# Designing a minibinder against a SnoaL-like polyketide cyclase

The target is a SnoaL-like polyketide cyclase from Haloferacales, possibly one domain of a longer protein. The binder is a single chain of 73 residues. Every structure and every binding outcome described here was computed; however plausible they look, none has been measured.

Target sequence: MDESVRTRAEELQREYTETVWNRGEVDGADEHFADDVVVHDVPQTADYEGRDAFKQWVQEIRTAFPDFEVDVEGVVVGDDAIVARWVARGTNEGELSAFGVPPTGESVEWSGVTVYEMEGEEIVEAWWYYDMLGLLTQLGTIPEAPTA

Starting binder sequence: SMSEREARELAMELLAAIEYYRRKGKLSPEEAERLRQAVYQARDDDELEEALIQHGGNKEVARLLLRIIRESR

Structure prediction before any mutation:
């Protein structure tokens, strides 16, 4: 793969993340995702089928964390896949309905990796791997394990 | 020599990529398990690269895994 093509792919990945996640402009997903994309939230064992389901999830996260920000710390571009490492943060001022978490007021930080399957410049499938236990522990919704 | 945080993040990236290729049929379950064990057992980046070259039979898989190691530093 030509290095300039790889550089462009990274630029598009960072633009999508900033537009959709950090600015909340969810219709920006239309320029980056296939209409029948599937996004797998692996810790939740949940799938978001189609761009609309993905956009709704982004909106749910930003409702729970109105100051949500994600920092993409690294992007590695392969032939048909992109691996992105990220750190997200926010203050839980709204309800996080998917986990049954009320507004707790907690400021949290969690990390993860996303694998994107690409067809050309479009994302056709994605897998989220993140520290869900650490996130929920910071929110105070799972008792800390009696470890030490 | 990496910090503990950097090592954990690198491992997460590698394990995610290995699982992706297993799902896509580019790694057998046994190949994926050998690669995961290499990630868990490596003591430094050089050991990790050597193990991934030794166990990563598919060129595409090896290329991405090695890029992860080299670009995550």
């Amino acid at each position: 793969m030509d290095e300039s093509v790889r550089t462009r792919a990274e630029e598009l990945q960072r633009e999508y993340t900033e537009t959709v996640w950090n600015r909340g402009e969810v219709d920006g997903a239309d320029e980056h995702f296939a209409d029948d994309v599937v996004v797998h939230d692996v810790p939740q064992t949940a799938d978001y089928e189609g761009r609309d389901a993905f956009k709704q999830w982004v909106q749910e996260i930003r409702t729970a964390f109105p100051d949500f920000e994600v920092d993409v710390e690294g992007v590695v571009v392969g032939d048909d896949a992109i691996v992105a490492r990220w750190v997200a943060r926010g203050t839980n001022e709204g309800e996080l309905s998917a986990f049954g978490v009320p507004p707790t007021g907690e400021s949290v930080e969690w990390s993860g990796v996303t694998v994107y399957e690409m067809e050309g410049e479009e994302i056709v499938e994605a897998w989220w791997y993140y520290d869900m236990l650490g996130l929920l522990t910071q929110l105070g919704t799972i008792p800390e394990a009696p470890t030490a | 020599s990496m910090s503990e945080r950097e090592a954990r993040e690198l491992a997460m990236e590698l394990l995610a990529a290995i699982e992706y290729y297993r799902r896509k049929g580019k790694l057998s379950p046994e190949e994926a398990e050998r690669l995961r064990q290499a990630v868990y057992q490596a003591r430094d980046d050089d050991e990790l690269e050597e193990a991934l070259i030794q166990h990563g039979g598919n060129k595409e898989v090896a290329r991405l895994l090695l890029r992860i190691i080299r670009e995550s530093r």

The starting design laid two helices against the target. Its first helix ran over a surface built largely from the target's strands, where valines (Val83, Val113, Val115) lie among charged residues (Glu73, Arg85, Glu117, Glu125) and two aromatic ones, Trp127 and Tyr129. Along that helix, the binder's Arg5 formed a salt bridge with the target's Glu73, Glu9 and Glu13 both paired with Arg85, Met12 covered Gly112 and Val113, Ala16 rested on Tyr129, Tyr20 reached Ala81, Val115, Glu117 and Trp127, and Lys24 paired with Glu117 and Glu125.

The binder's fourth helix sat near the target's loop at Gly78, Asp79 and Asp80. There Arg63 formed a salt bridge with Asp79, Ile68 lay on Val76, and Glu60 sat uncomfortably close to two aspartates of its own charge. Each trial below changed two binder residues in the current lead, which at first was this starting design.

## Trial 1: K26H and R67Y

Lys26, in a loop of the binder, had no lasting contact with the target. Arg67, on the fourth helix, used its side chain to hydrogen-bond to the backbone of the target's Val77, though it also sat near Arg6, another positive charge. The mutations put histidine at 26 and tyrosine at 67.

The pair was predicted to be severely damaging, and the starting design stayed the current lead. The model no longer placed either new residue reliably against the target, so there were no contacts from which to explain the fall or to divide the blame.

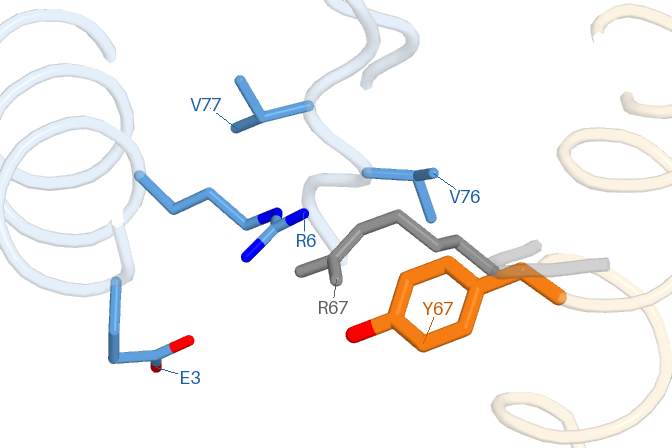
Close-up of R67Y near the target's Arg6, Val76 and Val77, with the old side chain in gray, the new one in orange and the target's residues in blue. Dashes in these pictures mark polar contacts in a single prediction; a bond that most other predictions lack is treated as absent in the text.

## Trial 2: R5I and K26R

Arg5, near the start of the first helix, held a salt bridge with the target's Glu73. Here it became isoleucine, while the loop residue Lys26, still without a target contact, became arginine.

Predicted affinity fell, and the lead was unchanged. Arg26 did find a salt bridge with the target's Asp80, but Ile5 made no steady contact, and Arg63 lost its pairing with Asp79. The likely reason is that isoleucine has no charge to offer Glu73, and that the new pairing at the loop did not make up for it.

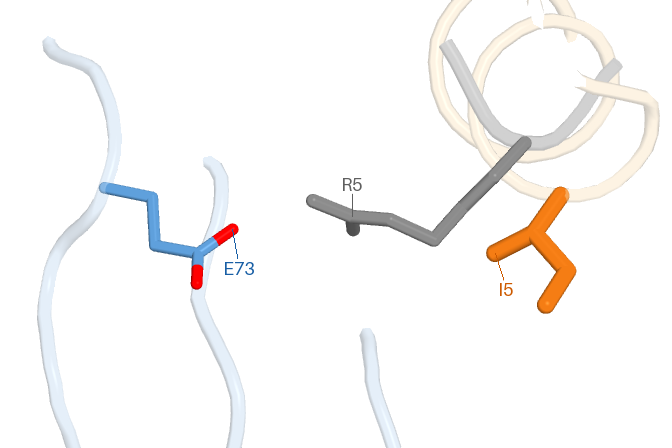
Close-up of R5I beside the target's Glu73.

## Trial 3: E9D and E13M

Glu9 and Glu13 lie on the same side of the first helix, and both formed salt bridges with the target's Arg85. Glu9 was also near Glu73, a like charge, while Glu13 lay against Val83 and Val113. E9D shortened one acid by a carbon; E13M replaced the other with an uncharged, mostly greasy side chain.

This version outperformed the starting design in silico and became the current lead, carrying both mutations forward. Met13 now covered Val76 as well as Val83, Arg85 and Val113. Asp9 stayed near Glu73 but lost its contacts with Arg85. Methionine plausibly suits the valines better than a charged glutamate does, though the trial did not separate the two changes.

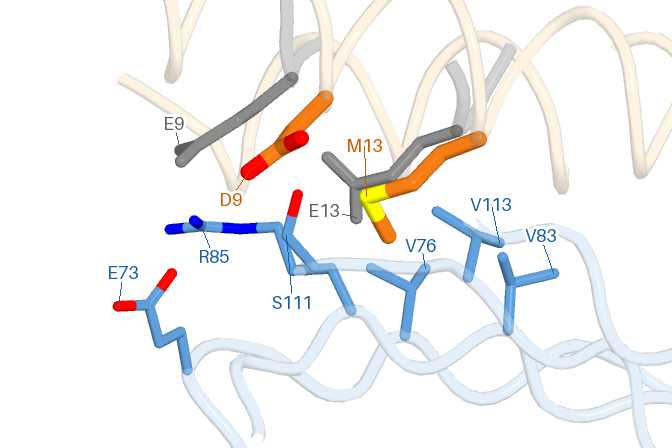
Close-up of E13M and E9D around the target's Glu73, Val76, Val83, Arg85 and Val113.

## Trial 4: M13E and A16I

The next trial returned position 13 to glutamate, removing the methionine that lay over the valines and Arg85. One turn further along, Ala16, a small residue resting on the target's Tyr129, became isoleucine.

The double mutant scored far below the current lead, which was kept. Neither new side chain could be placed with confidence. The starting design had carried Glu13 beside Ala16 and still docked credibly, so the added bulk of isoleucine is a reasonable suspect, but position 9 also differed by then and the cause stays open.

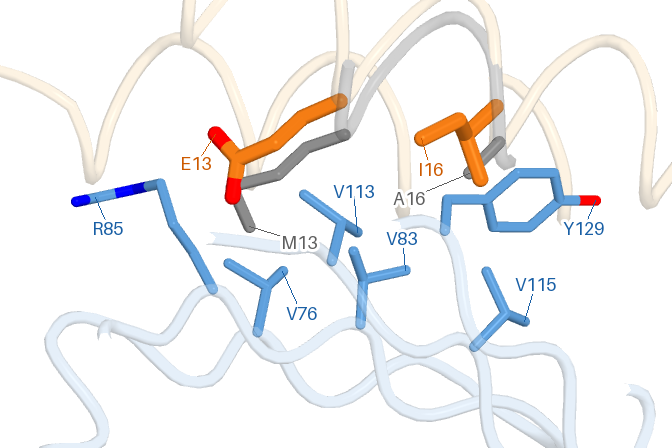
Close-up of M13E and A16I near the target's Val76, Val83, Arg85, Val113 and Tyr129.

## Trial 5: A16W and R63Y

Ala16 was changed again, this time to tryptophan, the largest side chain available. On the fourth helix, Arg63, which formed a salt bridge with the target's Asp79, became tyrosine.

By the score this was much inferior to the current lead, which stood. Trp16 still lay against Tyr129. Tyr63 hydrogen-bonded to the target's Arg6 and rested on Gly78, but its pairing with Asp79 was gone. Tyrosine carries no positive charge to answer that aspartate, which may be part of the cost; the large tryptophan may be another part, and the trial cannot weigh them.

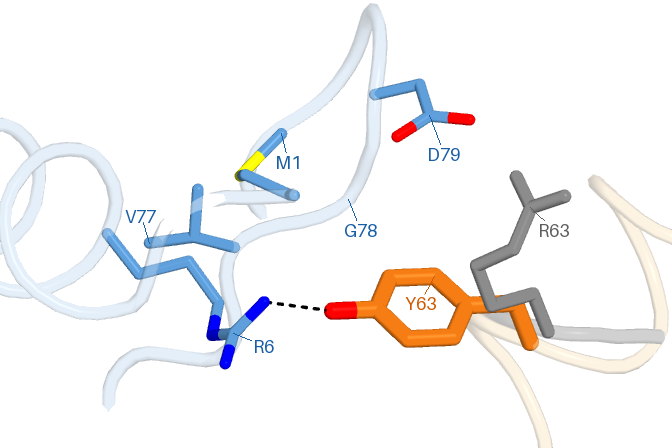
Close-up of R63Y near the target's Arg6, Gly78 and Asp79.

## Trial 6: R5K and Y20V

Arg5 still paired with Glu73, and now also sat near Arg85, a like charge. Tyr20, in the middle of the first helix, lay on Ala81, Val115, Glu117 and Trp127 of the target. The mutations were lysine at 5 and valine at 20.

The change was predicted to be tolerated: it scored about level with the current lead and did not replace it. Lys5 kept both the salt bridge and the awkward neighbor. Val20 gave up Ala81 and Glu117, held Val115 and Trp127, and gained Tyr129. The likely reason is conserved character, a positive charge at 5 and a nonpolar surface at 20.

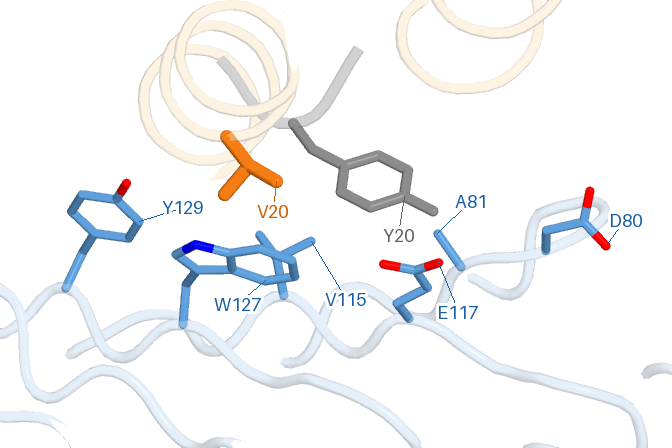
Close-up of Y20V among the target's Ala81, Val115, Glu117, Trp127 and Tyr129.

## Trial 7: E19D and L64M

Glu19 only grazed the target's Tyr129. Leu64, on the fourth helix, made slight contact with Val76, Val77, Gly78 and Val83. The first became aspartate and the second methionine.

Predicted affinity rose, and the design with both mutations became the current lead. Asp19 hydrogen-bonded to Tyr129 and lay against it, while Met64 settled firmly on Gly78, Ala81 and Val83. Methionine's longer, flexible, nonpolar chain probably helped it cover this surface, but the credit has to be shared with Asp19. Elsewhere, Met12 reached Ser111, Ala16 reached Val113 and Asp9 touched Arg85 again, while Met13 let go of Val113.

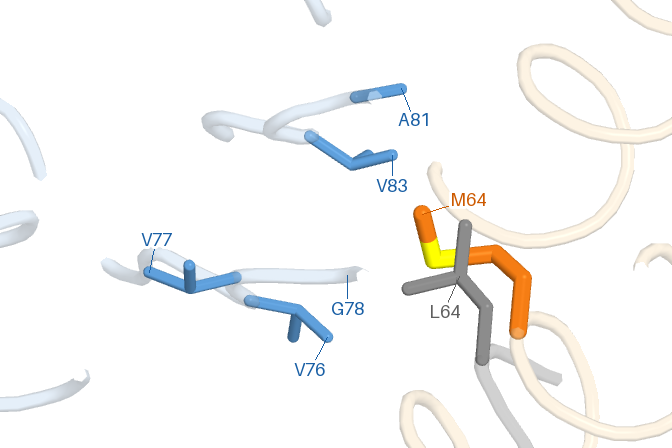
Close-up of L64M near the target's Val76, Val77, Gly78, Ala81 and Val83.

## Trial 8: Y20V and G57S

In the new lead, Tyr20 lay on Ala81, Val115 and Trp127, hydrogen-bonded to Glu117, and made a backbone hydrogen bond to Tyr129. It became valine again, this time alongside serine for Gly57, a loop residue that did not touch the target.

The score barely moved, and the lead was retained. Val20 covered Val115, Trp127 and Tyr129, and Ser57 stayed clear of the target. The hydrogen bond to Glu117 was lost at no visible cost, perhaps because valine still covered much of the nonpolar surface.

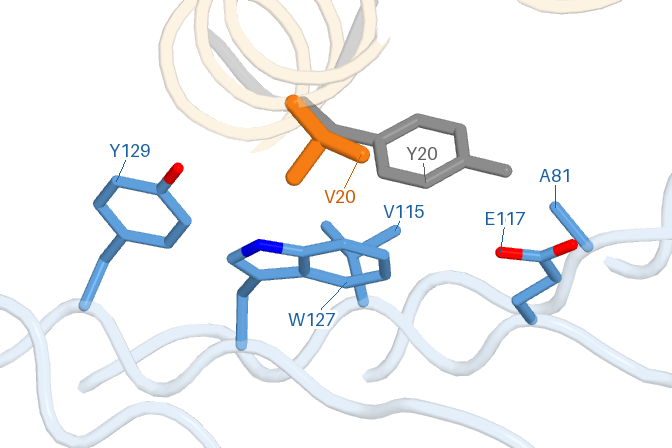
Close-up of Y20V with the target's Ala81, Val115, Glu117, Trp127 and Tyr129.

## Trial 9: L10A and Y20V

Tyr20, with the contacts just described, was again changed to valine. Its partner was Leu10, a first-helix residue with no steady target contact, cut back to alanine.

In silico, the result was a near tie with the current lead, which kept its place. Val20 made the same three contacts as before, and Ala10, like Leu10, made none. A residue that does not meet the target has little to lose there when it is shortened, which fits the flat result.

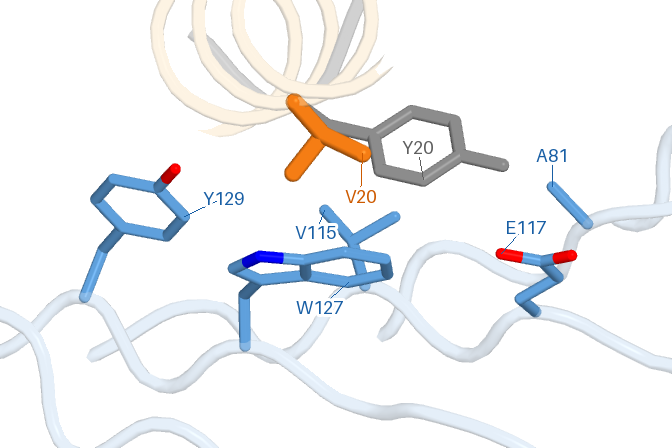
Close-up of Y20V, drawn with the target's Ala81, Val115, Glu117, Trp127 and Tyr129.

## Trial 10: Y20V and E60K

Valine at 20 was now joined by a change on the fourth helix. Glu60 sat close to the target's Asp80, negative against negative, and lysine reversed its charge.

That swap looks favorable on paper, yet the pair scored neither clearly above nor below the current lead, which remained. Lys60 did form a salt bridge with Asp80. Val20 behaved as before, but Met12 lost Ser111 and Met64 lost Ala81. A salt bridge at the edge of an interface may add little, since both charges must give up water to form it.

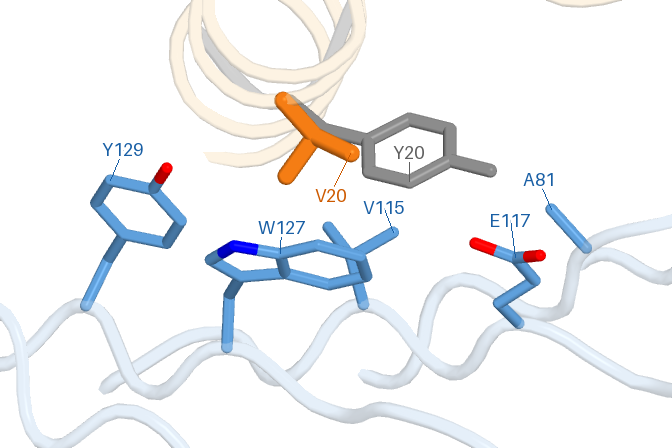
Close-up of Y20V and the target residues Ala81, Val115, Glu117, Trp127 and Tyr129.

## Trial 11: R5K and Y20V

This pair had been tried on the earlier lead; now it was placed on the one carrying Asp19 and Met64. Arg5 paired with Glu73, and Tyr20 had its fuller set of contacts.

The two mutations were again predicted to be tolerated, with no gain to displace the current lead. Lys5 kept the salt bridge with Glu73 while coming near Arg85, and Val20 covered Val115, Trp127 and Tyr129. As before, the preserved charge and nonpolar character offer a likely reason.

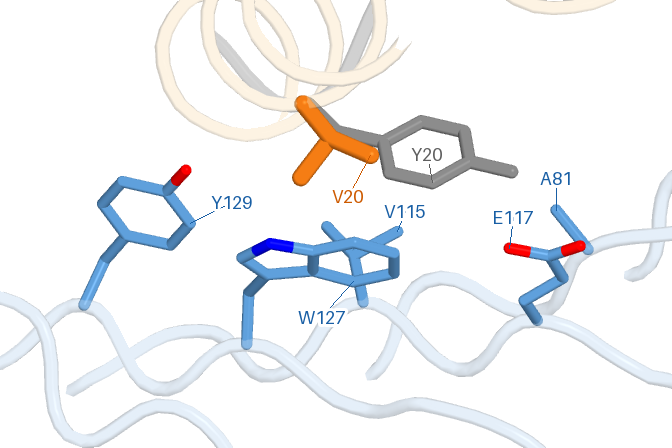
Close-up of Y20V against the target's Ala81, Val115, Glu117, Trp127 and Tyr129.

## Trial 12: R5K and L10A

Lysine at 5, facing Glu73, was next combined with alanine at 10, the position that made no target contact.

Predicted affinity held about steady, and the lead did not change. This time, however, Lys5 was modelled without its salt bridge to Glu73, and only its closeness to Arg85 remained. The contacts do not explain why that loss cost nothing; perhaps a positive charge in the neighborhood of Glu73 matters more than one exact pairing.

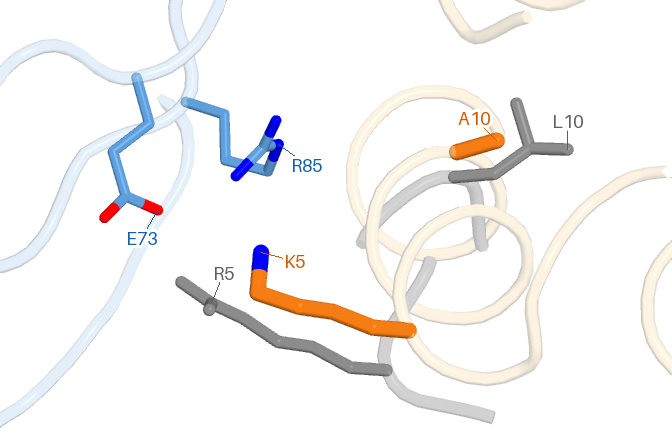
Close-up of R5K and L10A near the target's Glu73 and Arg85.

## Trial 13: M12A and R67L

Met12 covered the target's Ser111, Gly112 and Val113, and became alanine. Arg67 lay on Val76, and became leucine.

Despite the trimmed side chain, the design scored on a par with the current lead, which was kept. Ala12 hardly reached Val113, while Leu67 still lay on Val76. Met13 moved from Val76 to Val113, which may have covered part of the gap left by Met12. At 67, a nonpolar side chain was evidently enough to keep the contact with a valine.

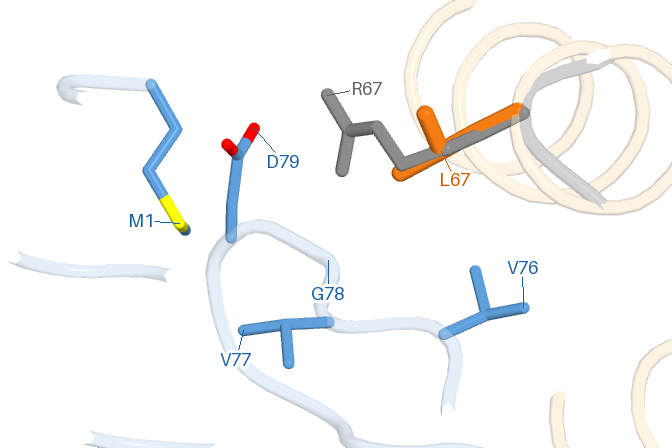
Close-up of R67L by the target's Val76, Val77, Gly78 and Asp79.

## Trial 14: E60R and E71A

Glu60, still close to Asp80, became arginine. Glu71, near the end of the fourth helix, formed a salt bridge with the target's Arg6 and lay on Val76; it became alanine.

There was no meaningful change by the score, and the lead stayed. Arg60 gained a salt bridge with Asp80, while Ala71 lost the one with Arg6 and only brushed Val76. One ionic contact was exchanged for another, so a small gain and a small loss may have cancelled.

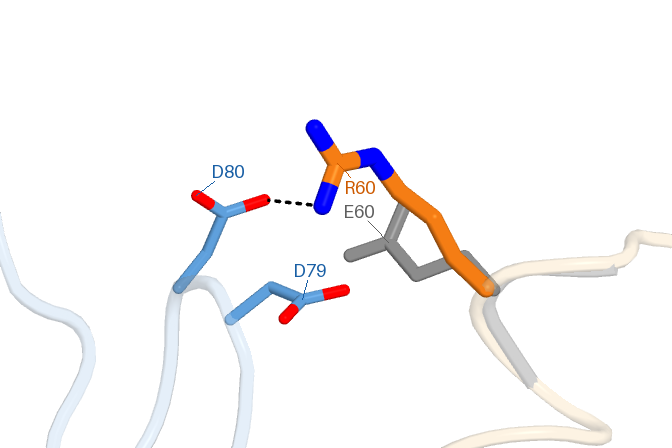
Close-up of E60R facing the target's Asp79 and Asp80.

## Trial 15: A16Y and Y20M

Ala16 touched Val113 and Tyr129, and became tyrosine. One turn on, Tyr20, with its contacts to Ala81, Val115, Trp127, Glu117 and Tyr129, became methionine.

The design underperformed the current lead in silico and was set aside. Met20 kept Val115, Trp127 and the backbone hydrogen bond to Tyr129. Tyr16 touched the same two residues as alanine had, but Met12 lost Ser111 and Gly112, and Met13 lost Val76. Since valine at 20 had given up Ala81 and Glu117 without penalty, the bulk of Tyr16 is the likelier problem, though not a proven one.

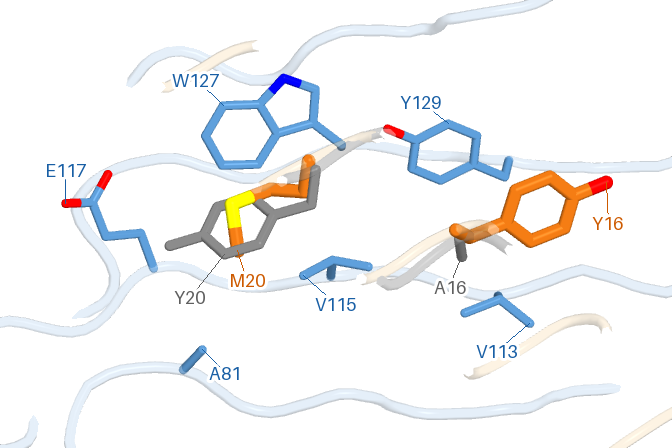
Close-up of Y20M and A16Y around the target's Val113, Val115, Glu117, Trp127 and Tyr129.

## Trial 16: A16E and M64F

Position 16 received glutamate in place of the alanine on Val113 and Tyr129. Met64, seated on Gly78, Ala81 and Val83, became phenylalanine.

This combination was predicted to be damaging, and the lead survived. Phe64 actually touched more of the target, adding Val76 and Val77, so a longer list of contacts did not mean a better score. Glu16 kept Tyr129 but lost Val113. A charged side chain is a poor match for a valine, which may account for some of the fall.

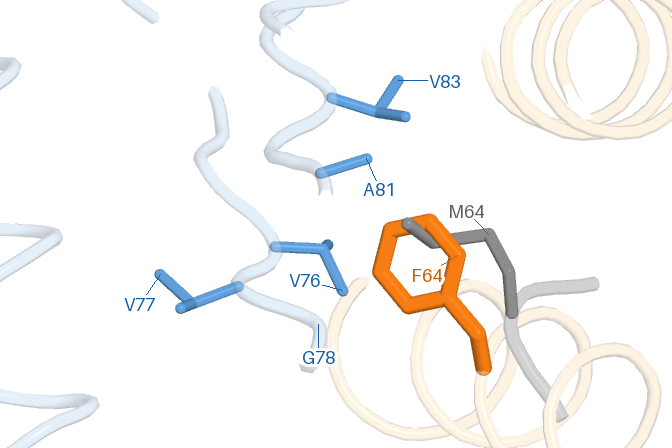
Close-up of M64F over the target's Val76, Val77, Gly78, Ala81 and Val83.

## Trial 17: R5K and K24W

Lysine at 5 returned, paired with a change at Lys24, toward the end of the first helix. Lys24 formed salt bridges with the target's Glu117 and Glu125 and lay along Trp127; tryptophan replaced it.

The pair scored below the current lead, which was not replaced. Lys5 kept its salt bridge, but Trp24 turned up against Asp80, away from both glutamates, and Tyr20 lost its hydrogen bonds to Glu117 and Tyr129. R5K had been tolerated in other company, so K24W is the main suspect, plausibly because tryptophan has no positive charge for the two glutamates.

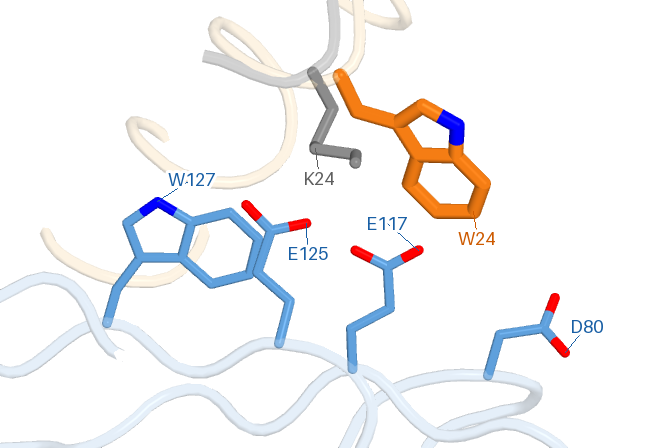
Close-up of K24W near the target's Asp80, Glu117, Glu125 and Trp127.

## The final design

The best design overall was the lead set in trial 7. It differs from the start by E9D, E13M, E19D and L64M, and its predicted affinity is far better than the starting design's.

Final binder sequence: SMSEREARDLAMMLLAAIDYYRRKGKLSPEEAERLRQAVYQARDDDELEEALIQHGGNKEVARMLLRIIRESR

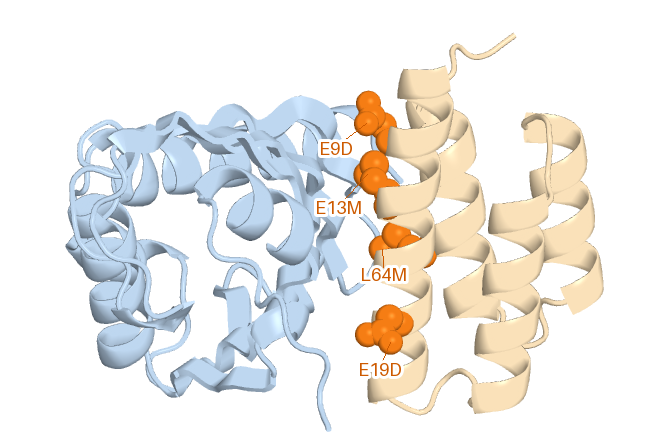
The whole final complex, with the target in pale blue, the binder in pale orange and the side chains that differ from the start as orange spheres.

## What this target wants from a binder

The predictions favor a first helix that is greasy in the middle and positively charged toward its ends. Position 13 faces Val76 and Val83, and position 64 on the fourth helix faces Gly78, Ala81 and Val83. Methionine arrived at both in winning pairs, so it is the favored choice, with the credit shared with Asp9 and Asp19. Phenylalanine at 64 touched more but came with a worse score, in a pair that also changed position 16.

Position 16 is best kept small. Isoleucine, tryptophan, tyrosine and glutamate all accompanied losses there, always beside a second mutation. Position 20 needs nonpolar cover for Val115 and Trp127, and valine did about as well as tyrosine.

Charge should answer charge. A positive residue at 5 suits the area around Glu73, with lysine as acceptable as arginine. Lysine at 24 suits Glu117 and Glu125, and arginine at 63 suits Asp79; replacing either with an aromatic residue went with a loss, again in pairs.

Other positions look forgiving. Shortening Met12 or Leu10, or reversing the charge at 60, changed little. Leucine was tolerated at 67, while the failure that included tyrosine there remains unexplained. What the predictions advise against is bulk at 16, lost positive charge opposite the target's acids, and the assumption that more contacts mean better binding.